Review of a nanobody design against a YchJ-like middle NTF2-like domain-containing protein

The target is the YchJ-like middle NTF2-like domain-containing protein from Thalassotalea.

Target sequence: MLCLCGSKQNENACCKRIVEGSRVANFPEQLMRSRYYSYAVKNVNYLCNTYTSPQKVASLKADISAWCQQTQWLKLVIHDAENISREEFMQRASNAQSSLLPTVTFSAFFIVDNVYCQMSEKSRFTVEDNQWRYESGDVIEQIEIAKLTRNSPCPCESGKKYKRCCMR

Starting nanobody: QVQLVESGGGLVQAGGTLKLSCAASGSNFFFAKMAWYRQAPGKQRELVASIFVTGRTEYADSVKGRFTISKDNAENTLYLRMNSLKPEDTAVYYCKASLFGLVTIDDYWGQGTQVTVSS

Computed backbone of the complex, before any changes:
């Protein structure tokens, strides 16, 4: 099965191995794709574990779980990704002079309450415990693309009506 | 960045009505979980009502049937309509926004607006 992150790789060679812990994300883009994959498959624990420590507040798990239950994620498009390895980032950070975090700019497409939506972000990443973590981001765009009815064409582009596809 | 400003508080007699507003700024407000909290003197801050991005609402038992939370996405404004007010509703009311998706923006709080209900 192709990875839900849109890499066009098999999931067992992509995000699934990273989420299951048999492979480590070496670049911020791989962490970003694995977090999107985890939203799509509703892996709440992975999402919570990949935030930086200041973000791991008591309500985080409940809030992420509620969001995952309300949303259905259809597509991820990566627009730009800064190519720096975890090791290279840590080497630069040891100089104490660099404060710039690498970024990934993307659009994610999802359904919430029968509304097909787009969210675009420029996300920043840092390393904690020798692993990439999501640190912060700037929301660039939030778009309501379409309100869906039962007989609407499904936004996943399966060729099916919404009621026979992403609706259930 | 999200900034939240509450308004509409004041002094009202028991049985009265108030409508609180929370004006939000920031392009990322559309996908926020929004809530009203209140804090009476000497007490912990408590949830009053919340509204999810889908429009689904939840209410504290003490306010069910009397308070209505709503959101106007075009105006980026959260509302709390409070009917049949009681002296125990006296508190500072705070607006809270929690942003979800692929960005965690932890708590954004307003500065609060005072509601005082006299007997």
């Amino acid at each position: 099965m192709l990875c839900l992150c849109g890499s066009k790789q098999n999931e067992n060679a992509c995000c699934k191995r990273i989420v299951e812990g048999s492979r480590v994300a070496n670049f911020p883009e791989q962490l970003m794709r694995s977090r999107y994959y985890s939203y799509a498959v509703k892996n709440v624990n992975y999402l919570c574990n990949t935030y930086t420590s200041p973000q791991k507040v008591a309500s985080l798990k409940a809030d992420i779980s509620a969001w995952c239950q309300q949303t259905q994620w259809l597509k991820l498009v990566i627009h730009d990704a800064e190519n720096i390895s975890r090791e290279e980032f840590m080497q630069r950070a040891s100089n104490a002079q660099s404060s710039l975090l690498p970024t990934v700019t993307f659009s994610a497409f999802f359904i919430v309450d029968n509304v097909y939506c787009q969210m675009s972000e420029k996300s920043r990443f840092t390393v904690e415990d020798n692993q990439w973590r999501y640190e912060s981001g700037d929301v660039i765009e939030q778009i309501e693309i379409a309100k869906l009815t039962r007989n609407s064409p499904c936004p996943c582009e399966s060729g099916k009506k919404y009621k026979r596809c992403c609706m259930r | 960045q999200v900034q939240l400003v509450e308004s509409g508080g004041g002094l009202v007699q028991a049985g009265g009505t108030l409508k609180l507003s929370c004006a939000a700024s920031g392009s990322n407000f559309f996908f926020a979980k929004m809530a009203w909290y209140r804090q009476a003197p000497g007490k912990q801050r408590e949830l009053v009502a919340s509204i999810f991005v889908t429009g689904r609402t939840e209410y504290a038992d003490s306010v069910k049937g009397r308070f209505t939370i709503s959101k106007d996405n075009a105006e980026n404004t959260l509302y709390l309509r409070m009917n049949s007010l009681k002296p125990e509703d006296t508190a500072v009311y705070y607006c809270k926004a929690s942003l979800f998706g692929l960005v965690t923006i932890d708590d954004y709080w307003g500065q609060g607006t005072q509601v005082t209900v006299s007997s």

Each effect below was read from how a structure prediction model rated the interface, so structures and outcomes alike were computed, not measured. Numbering runs sequentially along each chain as shown.

1. Round 1 made one edit, F30D, in CDR1. In the template, F30 only grazed the target's C117 and E144. Our model estimated that F30D diminished binding, and the template stayed as it was. D30 had no reliably placed contacts. A likely reason is charge: an acidic side chain was put near the target's own acidic E144, where a neutral ring had been.

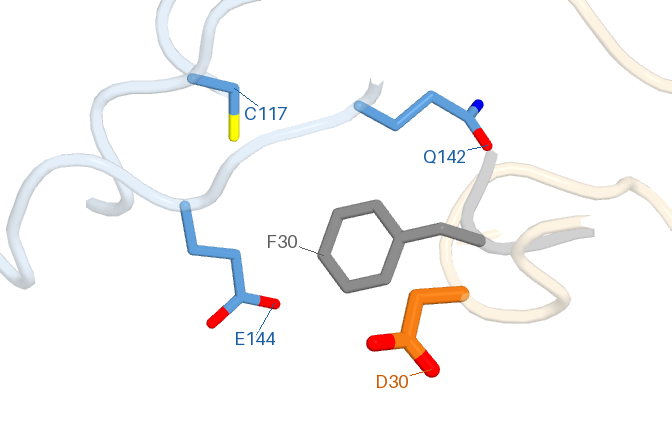
F30D in close-up, with the old side chain in gray, the new one in orange and the target's C117, Q142 and E144 in blue. Only one of the repeated predictions is pictured each time, with dashes for its possible hydrogen bonds; some don't hold up in repeat predictions, and the text doesn't count them.

2. Round 2 paired F31S in CDR1 with F100W in CDR3. F31 had packed against the target's W67, F110, C117, M119 and Q142, and F100 against D63 and W67. Re: F31S with F100W on this binder, the pair was predicted to bind the target more loosely, so neither edit was kept. Neither new side chain settled into a trustworthy position. Serine is small and polar and could not replace the phenylalanine's broad nonpolar contact, which may be part of the cause, but the pair was not separated.

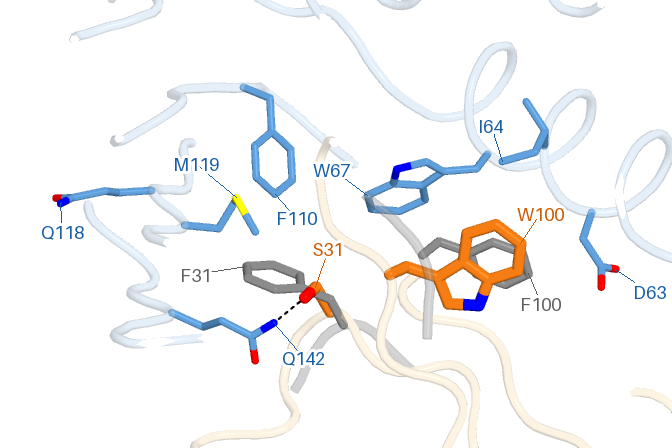
F31S and F100W in close-up, with the target's D63, I64, W67, F110, Q118, M119 and Q142.

3. Round 3 tested G101V, in CDR3. G101 had made only light contact with the target's Y39, W67 and M119. When G101V was introduced, the modelled complex was no different in strength, and the template was retained. V101 packed on F110 and M119, its backbone hydrogen-bonded to W67, and the neighboring L102 also reached A108. The contacts do not show why these additions brought no predicted gain.

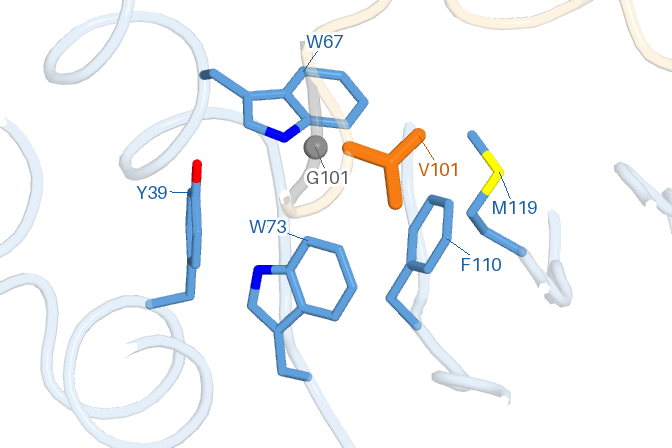
G101V in close-up, with the target's Y39, W67, W73, F110 and M119.

4. Round 4 combined two CDR2 edits, F52H and V53M. F52 had packed on the target's A66 and Q70, and V53 on W67. Our model estimated that the pair did not change binding, and the template carried on unaltered. H52 kept its contact with Q70 and added a hydrogen bond to it, but no longer packed on A66, while M53 still lay against W67. The new polar contact may simply have offset the lost nonpolar one.

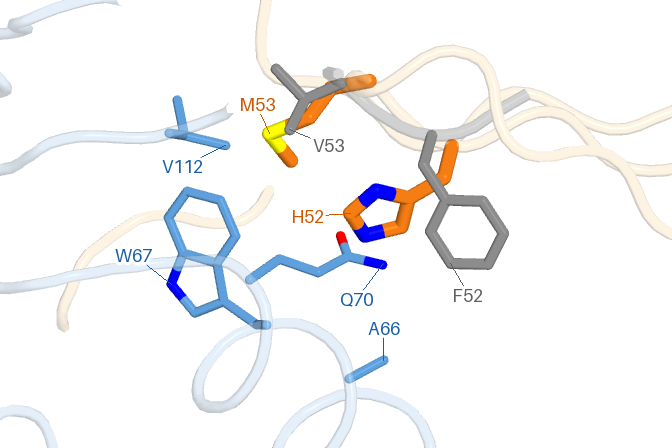
F52H and V53M in close-up, with the target's A66, W67, Q70 and V112.

5. Round 5 returned to the same CDR2 position with F52R alone, again replacing the ring that packed on the target's A66 and Q70. Re: F52R on this binder, it was predicted to bind the target just like the template, which therefore stayed. R52 formed a salt bridge with D63, and the backbone of L102 gained a hydrogen bond to R35. Since the binder's K33 already paired with D63, a second positive charge there may have added little.

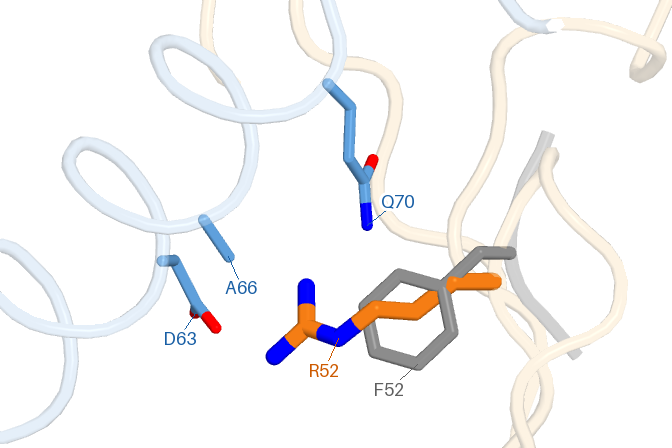
F52R in close-up, with the target's D63, A66 and Q70.

6. Round 6 changed two aromatic residues together, F31Y in CDR1 and F100Y in CDR3. F31 had packed on the target's W67, F110, C117, M119 and Q142, and F100 on D63 and W67. When both were introduced, the complex was predicted to be weaker, and the template was left alone. Neither tyrosine was placed with confidence. Both edits kept a ring and added a hydroxyl, which may have suited the largely nonpolar surroundings of F31 poorly, though this round could not say which edit mattered.

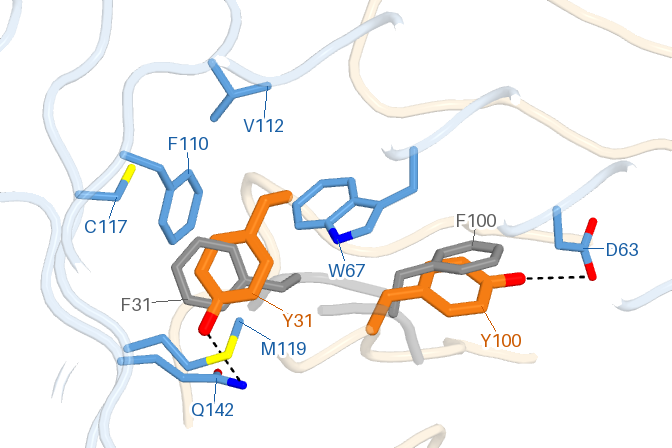
F31Y and F100Y in close-up, with the target's D63, W67, F110, V112, C117, M119 and Q142.

7. Round 7 joined F30L in CDR1 to T104Y in CDR3. F30 had lightly touched the target's C117 and E144, and T104 had lightly touched Y134. Our model estimated that the pair did not change binding, and neither edit went forward. L30 packed on E144, with its backbone hydrogen-bonded to Q142, while Y104 packed on Y51 and Y134. The contacts grew on paper, and nothing in them explains the flat result.

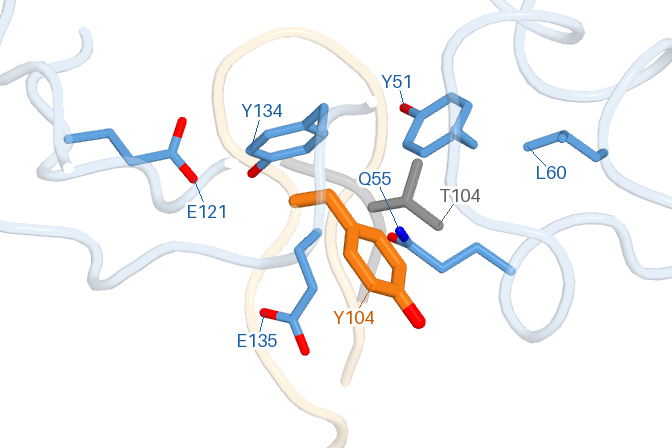
T104Y in close-up, with the target's Y51, Q55, L60, E121, Y134 and E135.

8. Round 8 changed two CDR3 residues, F100I and L102D. F100 had packed on the target's D63 and W67, and L102 on M32, Y36, Y39 and F106. Re: F100I with L102D on this binder, the pair was predicted to bind the target more loosely, and the template stood. Both new side chains lacked a dependable pose. A charged aspartate is a poor match for the nonpolar and aromatic group around L102, a plausible cause, although F100I may have contributed.

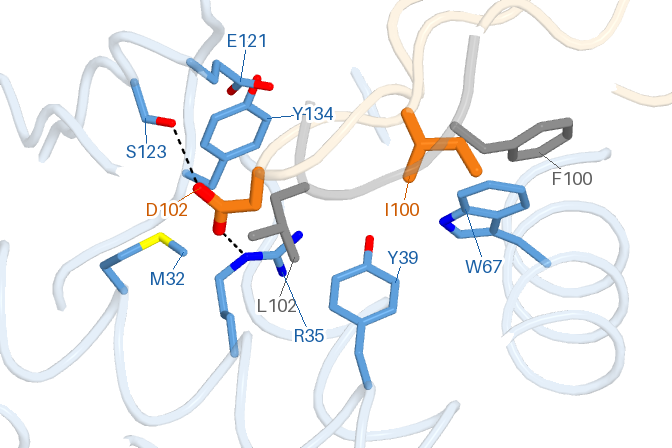
F100I and L102D in close-up, with the target's M32, R35, Y39, W67, E121, S123 and Y134.

9. Round 9 made one edit, F29R, in CDR1. F29 had done little more than brush the target's Q142. When F29R was introduced, the complex was predicted to be tighter, and R29 joined the template. R29 itself made only slight contact with V139, I140 and Q142. Elsewhere, A32 packed on W67, T54 hydrogen-bonded to Q70 and the backbone of L102 to R35, while F31 gave up its packing on F110, C117 and M119. With gains and losses mixed, the contacts do not clearly explain the improvement.

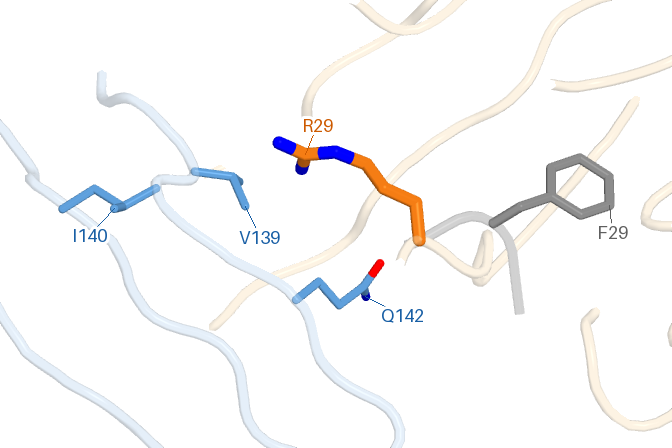
F29R in close-up, with the old binder laid onto the new pose and the target's V139, I140 and Q142.

10. Round 10 combined F52H in CDR2 with L102A in CDR3. F52 packed on the target's A66 and Q70. L102 now packed on M32, Y36, Y39, W73 and F106, with backbone hydrogen bonds to R35 and E121. Our model estimated that the pair greatly diminished binding, and the template was kept. Neither replacement held a clear position. Because F52H had been neutral beside V53M, suspicion falls on L102A, whose much smaller side chain would leave that nonpolar group poorly filled.

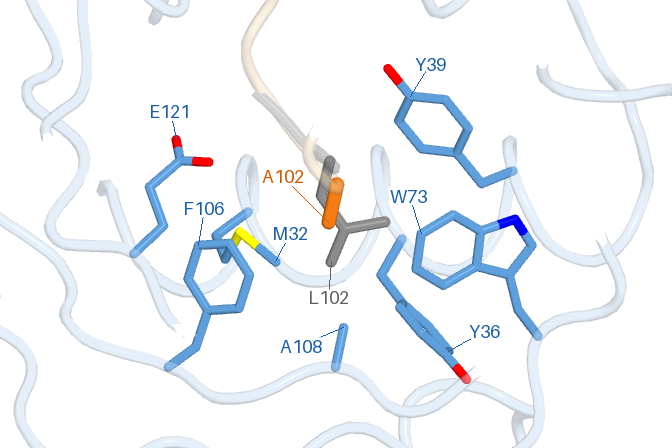
L102A in close-up, with the target's M32, Y36, Y39, W73, F106, A108 and E121.

11. Round 11 tested F100Y by itself in CDR3, where F100 packed on the target's D63 and W67. Re: F100Y on this binder, it was predicted to bind the target just like the template, which did not change. Y100 kept both packing contacts and added a hydrogen bond to D63. The retained ring probably accounts for the tolerance. The result also points toward F31Y as the weaker half of round 6, though the template had changed since then.

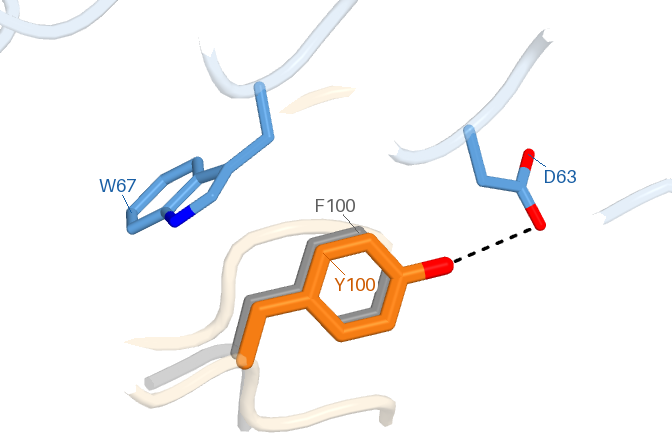
F100Y in close-up, with the target's D63 and W67.

12. Round 12 paired F30V in CDR1 with L102Y in CDR3. F30 by now packed on the target's F110, V112, C117, Q142 and E144, with a backbone hydrogen bond to Q142. L102 held its place among M32, Y36, Y39, W73 and F106. When both edits were introduced, the complex was predicted to be far weaker, and both were dropped. Neither new residue had a well-defined pose. Tyrosine is larger than leucine and carries a polar hydroxyl, so it may not have fitted, but F30V was never tested alone.

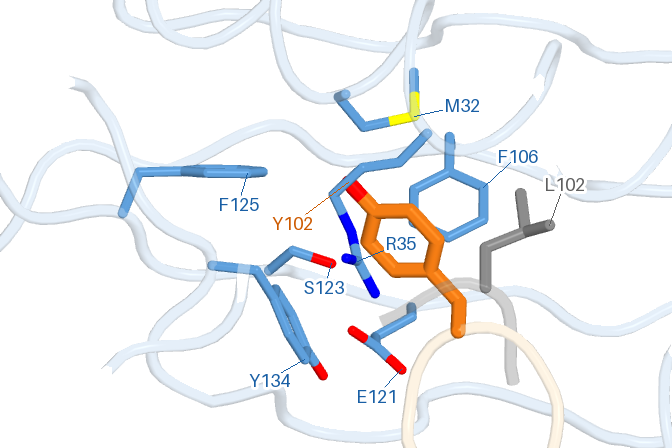
L102Y in close-up, with the target's M32, R35, F106, E121, S123, F125 and Y134.

13. Round 13 made two CDR3 edits, F100N and I105T. F100 packed on the target's D63 and W67, and I105 on Y51. Our model estimated that the pair strongly diminished binding, so the template remained. Both new side chains were left without a credible placement. Each edit swapped a nonpolar side chain for a smaller polar one beside an aromatic target residue, which probably cost packing, in shares that cannot be divided.

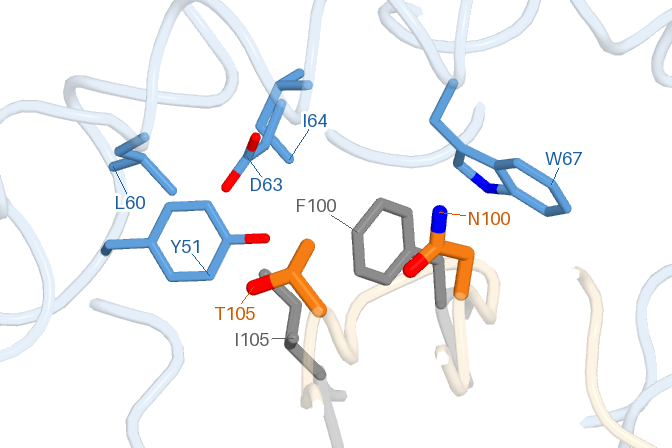
F100N and I105T in close-up, with the target's Y51, L60, D63, I64 and W67.

14. Round 14 combined K33R in CDR1 with L102W in CDR3. K33 formed a salt bridge with the target's D63, and L102 packed among M32, Y36, Y39, W73 and F106. Re: K33R with L102W on this binder, the pair was predicted to bind the target far more loosely, and the template was unchanged. No reliable contacts were seen for either residue. Arginine keeps the positive charge, so the much bulkier tryptophan is the likelier problem, though not a proven one.

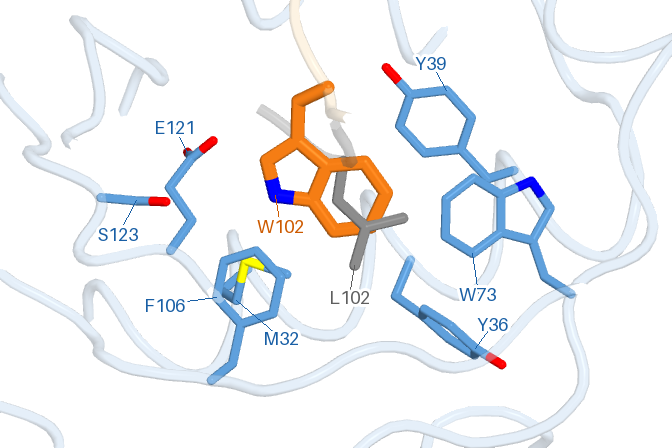
L102W in close-up, with the target's M32, Y36, Y39, W73, F106, E121 and S123.

15. Round 15 set V53S in CDR2 beside L102Y in CDR3. V53 made only light contact with the target's W67, Q70, V112 and D113, while L102 packed on M32, Y36, Y39, W73 and F106. When the two were introduced, the complex was predicted to be much weaker, and the template stayed in place. Neither side chain could be positioned with assurance. With so little contact to lose at V53, the larger, more polar tyrosine at 102 is again the probable cause.

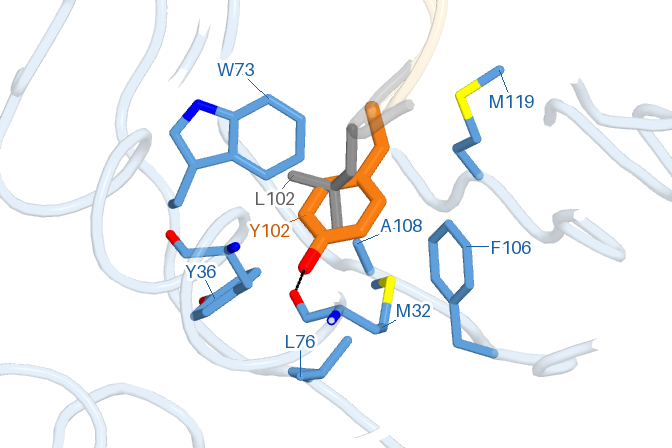
L102Y in close-up, with the target's M32, Y36, W73, L76, F106, A108 and M119.

16. Round 16 edited two CDR3 neighbors, V103A and T104V. V103 packed on the target's M32, F106 and Y134, with a backbone hydrogen bond to Y51. T104 packed on V139 and hydrogen-bonded to E121 through both backbone and side chain. Our model estimated that the pair greatly boosted binding, and both edits entered the template. A103 packed on Y134, with backbone hydrogen bonds to Y51 and E121. V104 kept its backbone bond to E121 and packed on E121, G137 and V139, and the backbone of G101 bonded to W67. Valine's nonpolar side chain may suit V139 better than threonine's, but the two edits were not tested apart.

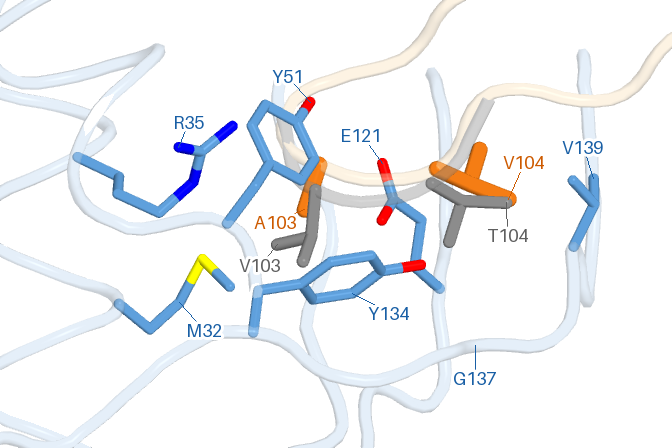
V103A and T104V in close-up, with the target's M32, R35, Y51, E121, Y134, G137 and V139.

17. Round 17 joined F30I in CDR1 to F52W in CDR2. F30 packed on the target's V112, C117, Q142 and E144, with a backbone hydrogen bond to Q142, and F52 packed on A66 and Q70. Re: F30I with F52W on this binder, the pair was predicted to bind the target more tightly, and both edits were carried forward. I30 kept the backbone bond and its packing on Q142 but lost the other contacts. W52 spread across D63, A66, W67 and Q70. Tryptophan's larger aromatic surface is a reasonable explanation, with the share due to F30I unknown.

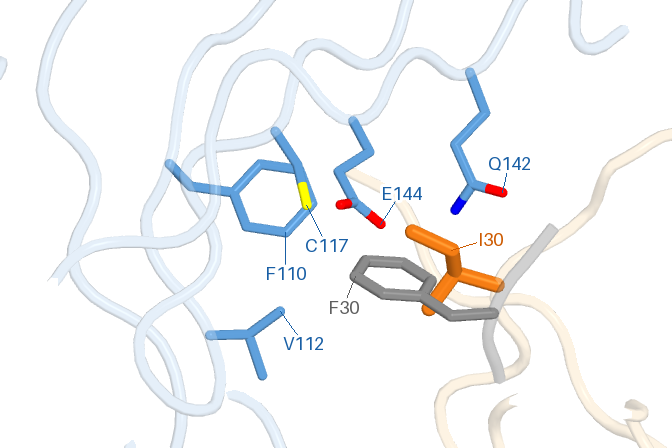
F30I in close-up, with the target's F110, V112, C117, Q142 and E144.

18. Round 18 tested R29F in CDR1, restoring the starting residue at that position. R29 packed on the target's V139. When R29F was introduced, the complex was predicted to be no different, and R29 was kept. F29 had no lasting contact with the target. I30 shifted to pack on V112 and V115 and lost its backbone bond to Q142, S27 gained a hydrogen bond to Q142, and two packing contacts, A32 on W67 and L99 on M119, disappeared. These changes may have balanced out.

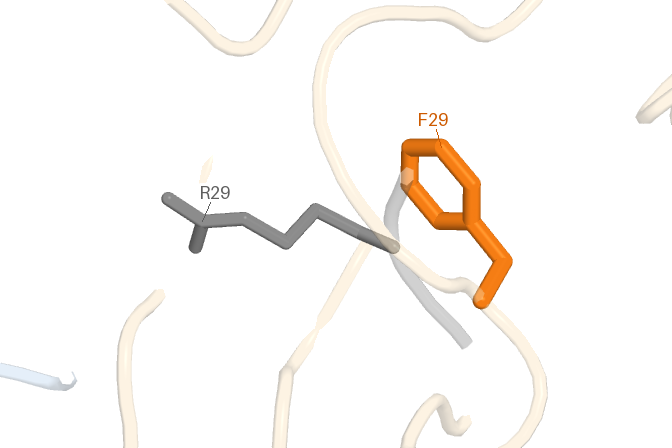
R29F in close-up, with the old binder laid onto the new pose; no target residue lies close enough to be drawn.

The best design overall was the template from round 17, carrying F29R, F30I, F52W, V103A and T104V. It was predicted to bind far more tightly than the start.

Final nanobody: QVQLVESGGGLVQAGGTLKLSCAASGSNRIFAKMAWYRQAPGKQRELVASIWVTGRTEYADSVKGRFTISKDNAENTLYLRMNSLKPEDTAVYYCKASLFGLAVIDDYWGQGTQVTVSS

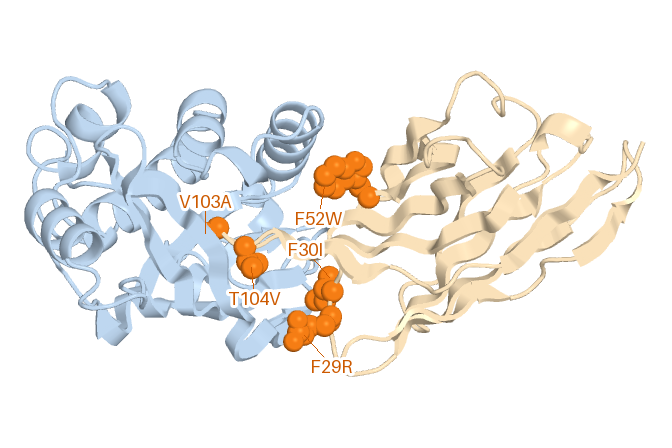
The whole final complex, with the target in pale blue, the binder in pale orange and the side chains that differ from the start as orange spheres.

What the predictions favor is a mostly nonpolar CDR3 supported by CDR1 and CDR2. Position 102 appears to want leucine, set among the target's M32, Y36, Y39, W73, F106 and A108. Aspartate, alanine, tyrosine and tryptophan all came out worse there, though always with a second edit. Position 100 favors an aromatic ring beside W67 and D63: tyrosine alone was tolerated, while asparagine and isoleucine appeared only in losing pairs. Alanine at 103 and valine at 104 did well together beside Y134, E121 and V139. At 52, tryptophan looks promising across D63, A66, W67 and Q70, while arginine alone was neutral. K33 is best kept for its salt bridge with D63, although its only replacement was tested alongside L102W. Position 30 accepts nonpolar side chains, but an acidic one near E144 is best avoided. Position 29 is less settled, since arginine helped in one template and made no difference in a later one. F31 is safer left alone, as both of its replacements were in losing pairs.